Scientist: The target is a nucleotidyltransferase domain-containing protein from Dyadobacter, possibly just one domain of it: MSNRKIPESVARLTEDFITHVDKLHGERLDKVILYGSYARGEERIDSDVDYLVILNDDEIRTFKEISNLSPVTFELSIQYSVSVSAIPVSKSKFMQEWSPLYHNVRNEGIVI

The starting binder is a nanobody: EVQLVESGGGLVQAGGSLRLSCVASGITISDATLAWYRQPPGNERDWVATIDPGETFYADSVKGRFTVSRDNAKNTLYLQMNSLEPEDTATYYCWDWDNDIWGQGTLVTVSS

Predicted complex (target, then binder):
Amino acid sequence: MSNRKIPESVARLTEDFITHVDKLHGERLDKVILYGSYARGEERIDSDVDYLVILNDDEIRTFKEISNLSPVTFELSIQYSVSVSAIPVSKSKFMQEWSPLYHNVRNEGIVI
Amino acid sequence: EVQLVESGGGLVQAGGSLRLSCVASGITISDATLAWYRQPPGNERDWVATIDPGETFYADSVKGRFTVSRDNAKNTLYLQMNSLEPEDTATYYCWDWDNDIWGQGTLVTVSS
Repeated sequence: MSNRKIPESVARLTEDFITHVDKLHGERLDKVILYGSYARGEERIDSDVDYLVILNDDEIRTFKEISNLSPVTFELSIQYSVSVSAIPVSKSKFMQEWSPLYHNVRNEGIVI
Repeated sequence: EVQLVESGGGLVQAGGSLRLSCVASGITISDATLAWYRQPPGNERDWVATIDPGETFYADSVKGRFTVSRDNAKNTLYLQMNSLEPEDTATYYCWDWDNDIWGQGTLVTVSS
């Protein structure tokens, strides 16, 4: 994880995002991590705002969880005029599996 | 209040060994997910290793040379570093997954 601060440009978006996700998942929610260009301080006007949603479940049904998040990411994308992306993953899968995505999140991610 | 305090850093010659400690307070280390990170001079923080209650995970650059362990009685996380290389020179930090808390770091310098 990074010790960078959440960019001010997405601070309100991020507060709204975690509020919606906390309401949606409740105790299933471990944490939300900002990653990608906004986490690195390299964002451009057309950059996505990328969130990883860590869930406490041992396993998740990825398509179902993405479908559950779509109303939230769609609404916030319109409200803030940016593309909001959210990827759900279980804590165990994030810890156990190597991928370029998870590697980058481990190094650059900002915990919300 | 959760606190993490690293120690054991110092100057060591290439090929040498060093053991770092991270003493935790405010959490029970046996139940925790904890990580080691390092920050080379003038560079970003890099993930080194993670330990959770069931398993340990290592970055490719340290596999086979570094070992994470814990002593539950002392509430202490260890990083055993063997076959040290100049590229291992960095400030080493421990990090707590659940609380998003960092230690202050301990400097390791590996000379040729």

Numbering each chain sequentially, with no antibody scheme, how does it sit?

Colleague: Every statement about binding rests on a prediction of the interface, and the structures too are computed, not measured. The binder's W97, in CDR3, lies against the target's D30, K31, I54, K91, F94 and M95. Its T33, T50 and F57, in CDR1 and CDR2, also meet target M95. The framework takes part as well, with Y37 and W47 against target R106 and E44 in a salt bridge to target R4.

Scientist: The first design changes P to G at position 53, in CDR2, where the proline has no steady contact with the target. What happens?

Colleague: Predicted affinity is higher, and this becomes the baseline. Glycine makes no steady contact either, so the contacts don't explain it. A more flexible loop is one possibility.

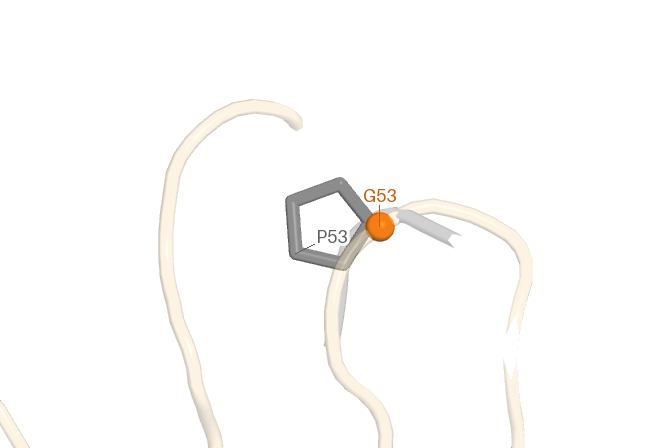
P to G at binder position 53, with the old side chain gray and the new orange; target residues are blue in close-ups, but none is near enough here. These views use one predicted model apiece and draw its polar contacts as dashes; some don't hold up in repeat predictions, and the text doesn't count them.

Scientist: Next come D to E at position 52, W to Y at 97 and D to N at 100. D52 forms a salt bridge with target K91, W97 lies in the patch around target F94 and hydrogen-bonds to D30, and D100, in CDR3, rests on target V111.

Colleague: Together they are predicted to stabilize the complex, and all three carry forward. E52 keeps the salt bridge, and Y97 keeps the tryptophan's contacts. N100 hydrogen-bonds to the backbone of target V105 and G109 and lies against R106. The pose shifts, with binder Y37 now bonding to target M95's backbone and binder E44 to target W98. Asparagine can donate hydrogen bonds to backbone carbonyls, which aspartate cannot, but this design doesn't separate the three contributions.

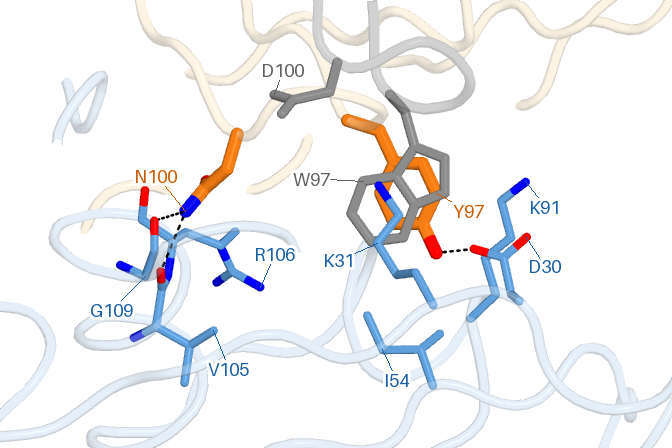
W to Y at binder position 97 and D to N at 100, with target D30, K31, I54, K91, V105, R106 and G109.

Scientist: What about T to V at position 50 with N to F at 100? T50 touches target M95, and N100 makes those backbone bonds.

Colleague: That lowers predicted affinity, so the baseline stays. V50 still meets M95, and F100 spreads over target I33, F94, V105, R106, G109 and V111. But the asparagine's bonds are gone, as are those from the binder's Y97 and D98 backbone to target K31. Extra packing may not repay the lost hydrogen bonds, though the valine could share the blame.

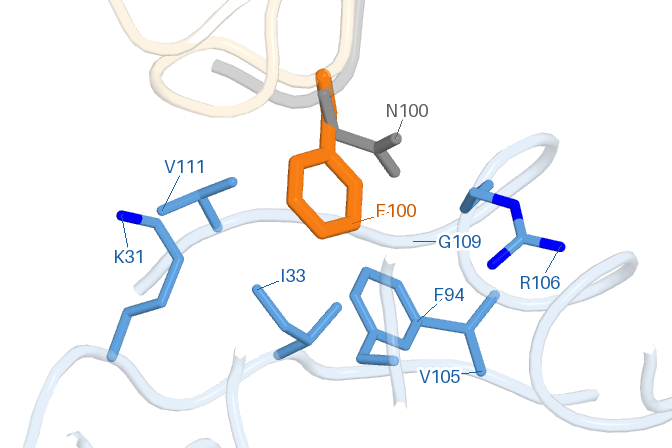
N to F at binder position 100, with target K31, I33, F94, V105, R106, G109 and V111.

Scientist: And N to D at position 100 alone, replacing the amide that bonds to target V105 and G109?

Colleague: The complex is predicted to be strongly destabilized, and no reliable pose emerges. Aspartate probably brings a negative charge to backbone groups that want a donor. The starting design accommodates D100, but in a somewhat different pose.

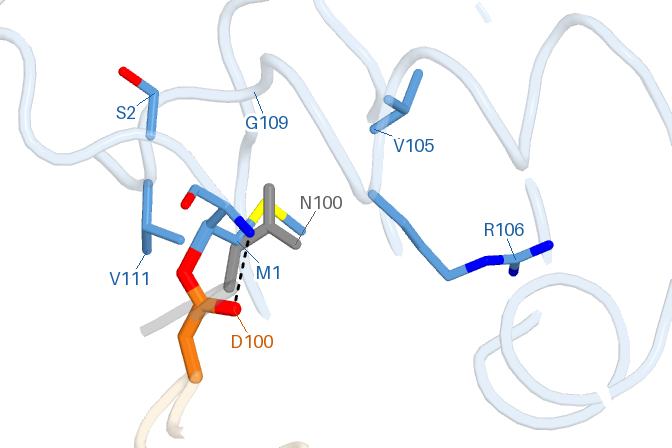
N to D at binder position 100, with target M1, S2, V105, R106, G109 and V111.

Scientist: Now E to L at position 52, Y to F at 97 and D to N at 98. E52 pairs with target K91, Y97 bonds to target D30 and K31, and D98's backbone also bonds to K31.

Colleague: Predicted affinity falls sharply, and the nanobody adopts a different pose. L52 lands on target F74, F97 lies among target H20, V72, E75 and L76, and N98 grazes target Q79. Removing both the salt bridge and the tyrosine hydroxyl may leave too little to specify the original site.

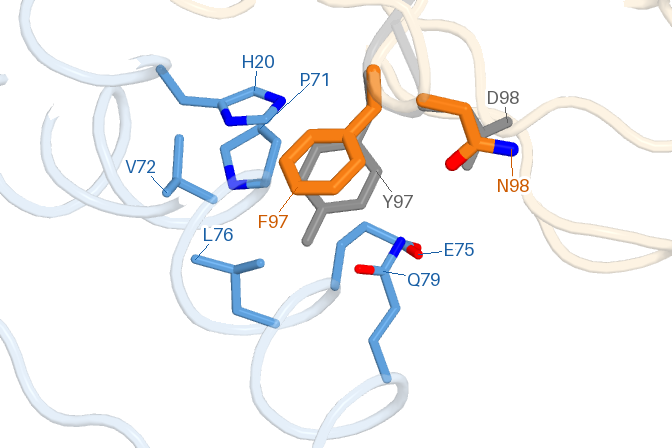
Y to F at binder position 97 and D to N at 98, with the old binder laid onto the new pose beside target H20, P71, V72, E75, L76 and Q79.

Scientist: How does I to A at position 101 fare? That CDR3 isoleucine only brushes the target's M1, S2 and N3.

Colleague: Predicted affinity is essentially unchanged, and the baseline keeps isoleucine. Alanine has no steady contact, which suggests that brushing the target's N-terminus adds little.

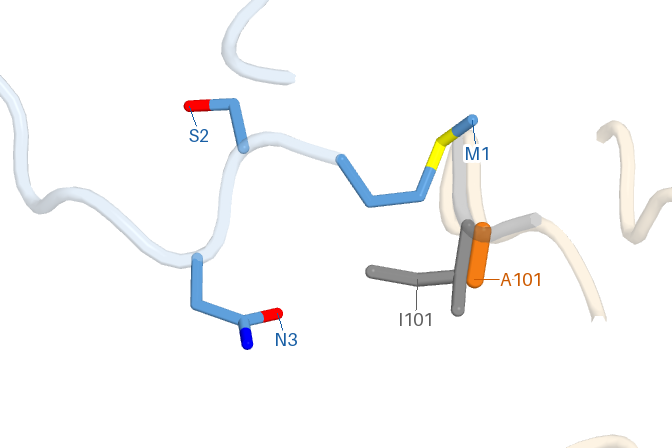
I to A at binder position 101, with target M1, S2 and N3.

Scientist: Take Y to R at position 97. The tyrosine bonds to target D30 and sits among K31, I54, K91, F94 and M95.

Colleague: This is predicted to destabilize the complex severely, with no trustworthy pose. Arginine could in principle pair with D30, but it would bring a positive charge near two target lysines. It also lacks the aromatic ring that seems to suit I54, F94 and M95.

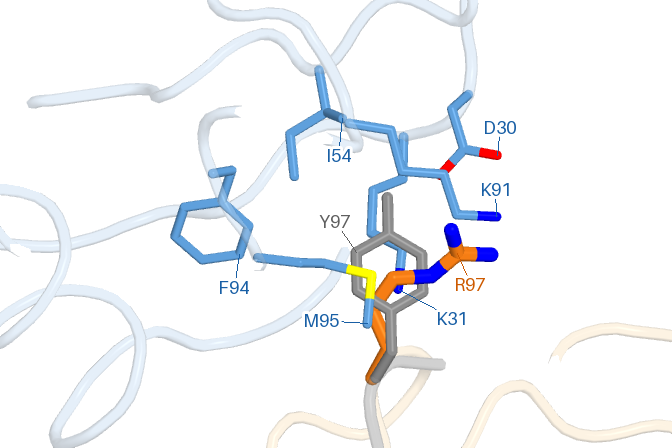
Y to R at binder position 97, laid onto the earlier design's pose, with target D30, K31, I54, K91, F94 and M95.

Scientist: Another design has T to W at position 50, W to Q at 95 and I to N at 101. T50 touches target M95, the binder's W95 in CDR3 lies on target F94, M95 and R106, and I101 skims the target's N-terminus.

Colleague: Predicted affinity is much lower. W50 reaches target K91, S92 and M95, but Q95 and N101 make no steady contact. Binder Y97 loses target I54, and binder N100 loses its bond to target V105. Losing the large ring at binder position 95 is a plausible cause, although added bulk at 50 could also unsettle the fit.

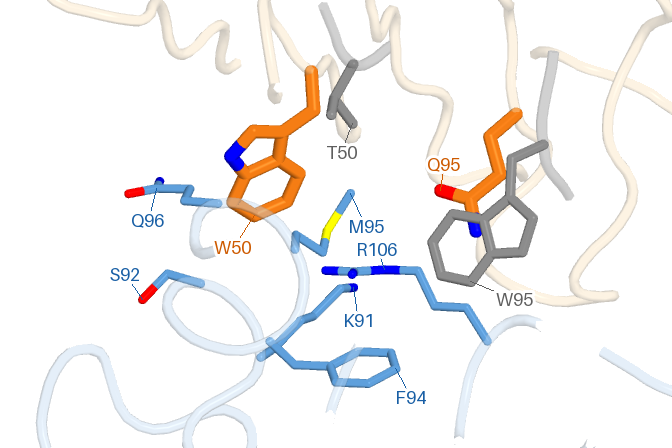
T to W at binder position 50 and W to Q at 95, with target K91, S92, F94, M95, Q96 and R106.

Scientist: What of D to S at position 98, where the aspartate's backbone bonds to target K31?

Colleague: The predicted stability of the complex hardly moves, and the baseline stands. Serine makes the same bond, as one might expect when the contact doesn't use the side chain.

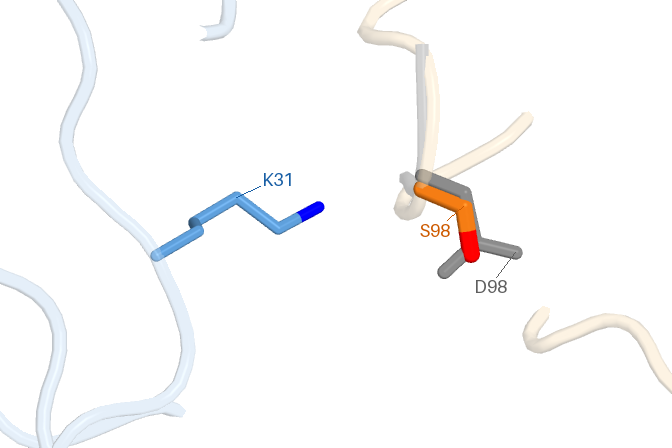
D to S at binder position 98, with target K31.

Scientist: Then T to S at position 33, in CDR1. The threonine rests against target M95.

Colleague: Predicted affinity drops a long way. Serine gains a hydrogen bond to target K91 but loses the packing on M95, while binder E44 switches its bond from target W98 to H103. Threonine's methyl group may help seat the binder on the methionine, though the contacts only partly explain so large an effect.

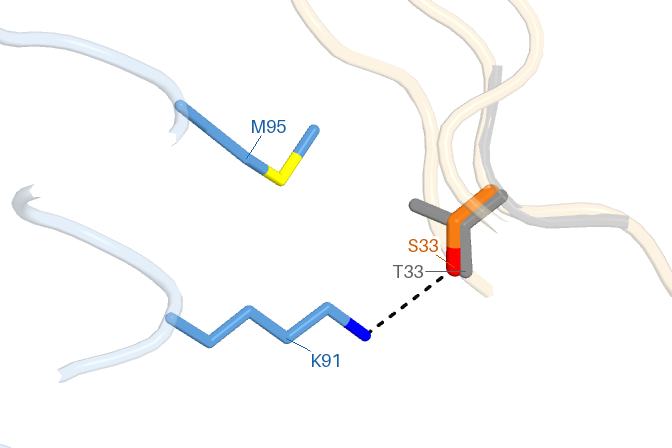
T to S at binder position 33, with target K91 and M95.

Scientist: Consider D to S at position 31, in CDR1, with G to P at 53. Neither old residue has a steady target contact.

Colleague: The pair is predicted to stabilize the complex and becomes the baseline. Neither new residue makes a steady contact, so the reason isn't visible at the interface. Proline's return shows that the earlier gain with glycine doesn't make glycine a requirement.

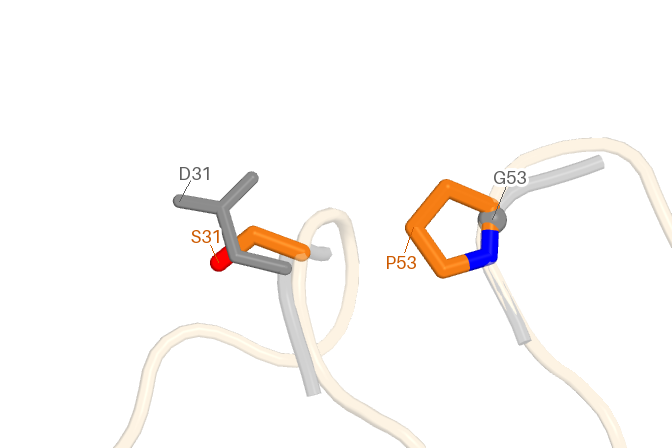
D to S at binder position 31 and G to P at 53, with no target residue near enough to draw.

Scientist: On that baseline, what about E to S at position 55, Y to F at 97 and N to D at 100? E55, in CDR2, has no steady contact, Y97 bonds to target D30, and N100 bonds to target V105 and G109.

Colleague: Predicted affinity is far lower, and the binder can't be placed with confidence. Positions 97 and 100 both lose a side-chain donor. Aspartate at 100 is very costly alone in the previous baseline, so this says little about phenylalanine or serine.

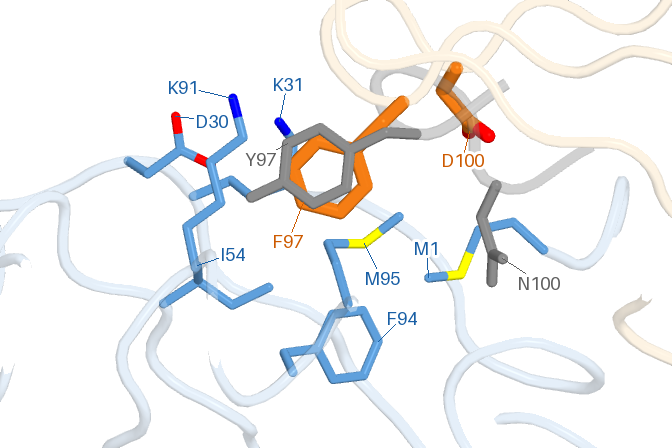
Y to F at binder position 97 and N to D at 100, with target M1, D30, K31, I54, K91, F94 and M95.

Scientist: And Y to R at position 97 in this background, where the tyrosine still lies between target D30, I54, F94 and their neighbors?

Colleague: Strong destabilization is predicted again, without a dependable pose. That supports the inference that a flexible, positive side chain suits this patch poorly.

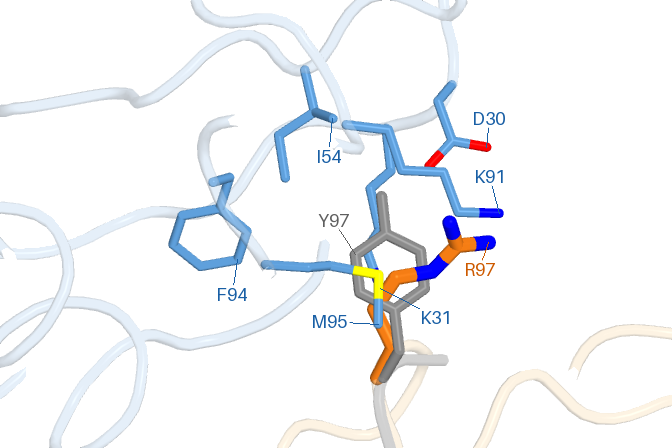
Y to R at binder position 97, overlaid on the earlier design's pose, with target D30, K31, I54, K91, F94 and M95.

Scientist: What does D to N at position 98 do alone? The aspartate still has its backbone bond to target K31.

Colleague: Predicted affinity stays about level, so aspartate remains. Asparagine keeps the bond, as serine does, and the charge appears dispensable. The earlier change of pose therefore more likely stems from positions 52 or 97.

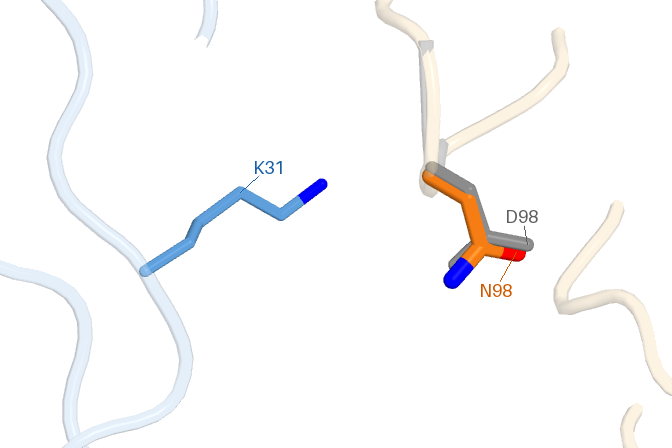
D to N at binder position 98, with target K31.

Scientist: Next are A to T at position 35, Y to I at 97 and I to E at 101. A35, in CDR1, grazes target M95, Y97 covers the patch around target F94, and I101 brushes target S2 and N3.

Colleague: They are predicted to destabilize the complex greatly, leaving no credible pose. Isoleucine offers neither a ring nor a donor for target D30, which makes position 97 a likely cause, but the other changes aren't cleared.

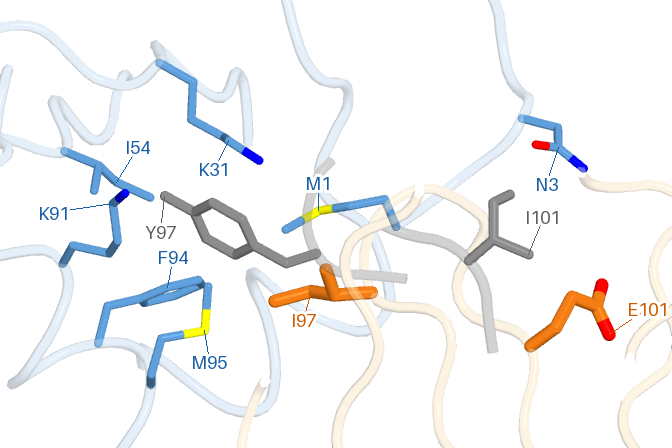
Y to I at binder position 97 and I to E at 101, with target M1, N3, K31, I54, K91, F94 and M95.

Scientist: How about N to G at position 100 with I to L at 101? N100 bonds to the backbone of target V105 and G109, while I101 has only those light contacts.

Colleague: Predicted affinity is lower. Glycine merely skims target M1, R106 and V111. L101 settles against target M1, and binder W102 gains a bond to target N107, but these apparently don't compensate. The missing amide is the likelier cause, since alanine at 101 makes little difference.

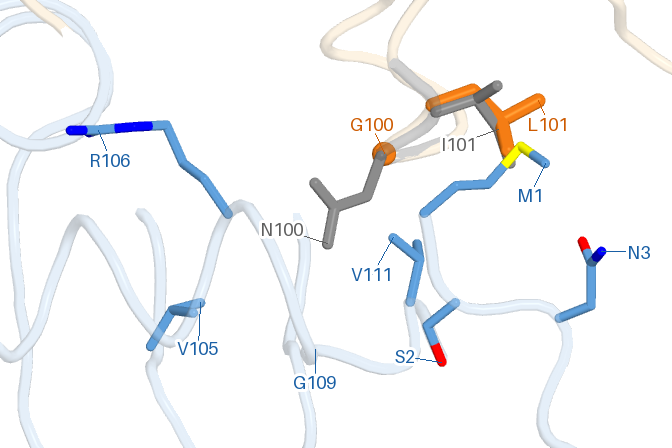
N to G at binder position 100 and I to L at 101, with target M1, S2, N3, V105, R106, G109 and V111.

Scientist: Which design comes out best overall?

Colleague: The baseline with D to S at position 31, D to E at 52, W to Y at 97 and D to N at 100, and the original proline at 53. Its predicted affinity is far higher than the starting design's, and its interface is modelled with confidence.

Its sequence is: EVQLVESGGGLVQAGGSLRLSCVASGITISSATLAWYRQPPGNERDWVATIEPGETFYADSVKGRFTVSRDNAKNTLYLQMNSLEPEDTATYYCWDYDNNIWGQGTLVTVSS

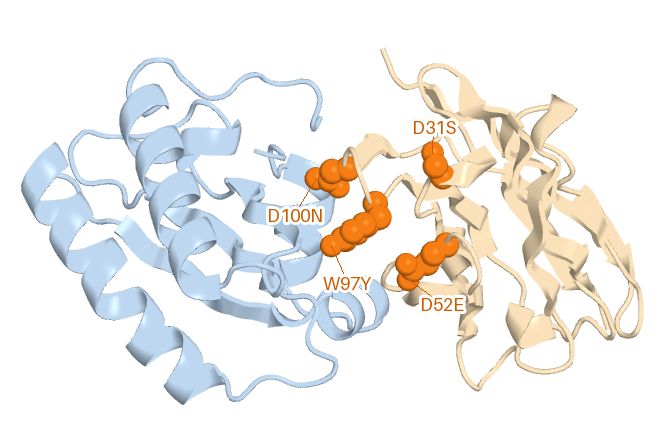
The whole final complex, with the target pale blue, the binder pale orange and the side chains that differ from the start as orange spheres.

Scientist: So what does this target want from a binder?

Colleague: The predictions favor an aromatic hydrogen-bond donor at binder position 97, covering target I54, F94 and M95 while reaching D30. At 100 they favor a neutral amide for the backbone of target V105 and G109, and at 33 a threonine against target M95.

With less direct evidence, they favor keeping the binder's W95 on target F94, M95 and R106, its small T50 beside M95, and an acid at 52 for target K91. The binder's framework residues Y37, E44, W47 and W102 complete the interface, though no design varies them. Position 98 accepts serine or asparagine, and 101 accepts alanine.

The predictions argue against arginine at 97, aspartate at 100 and serine at 33, and against giving up backbone hydrogen bonds simply to add packing.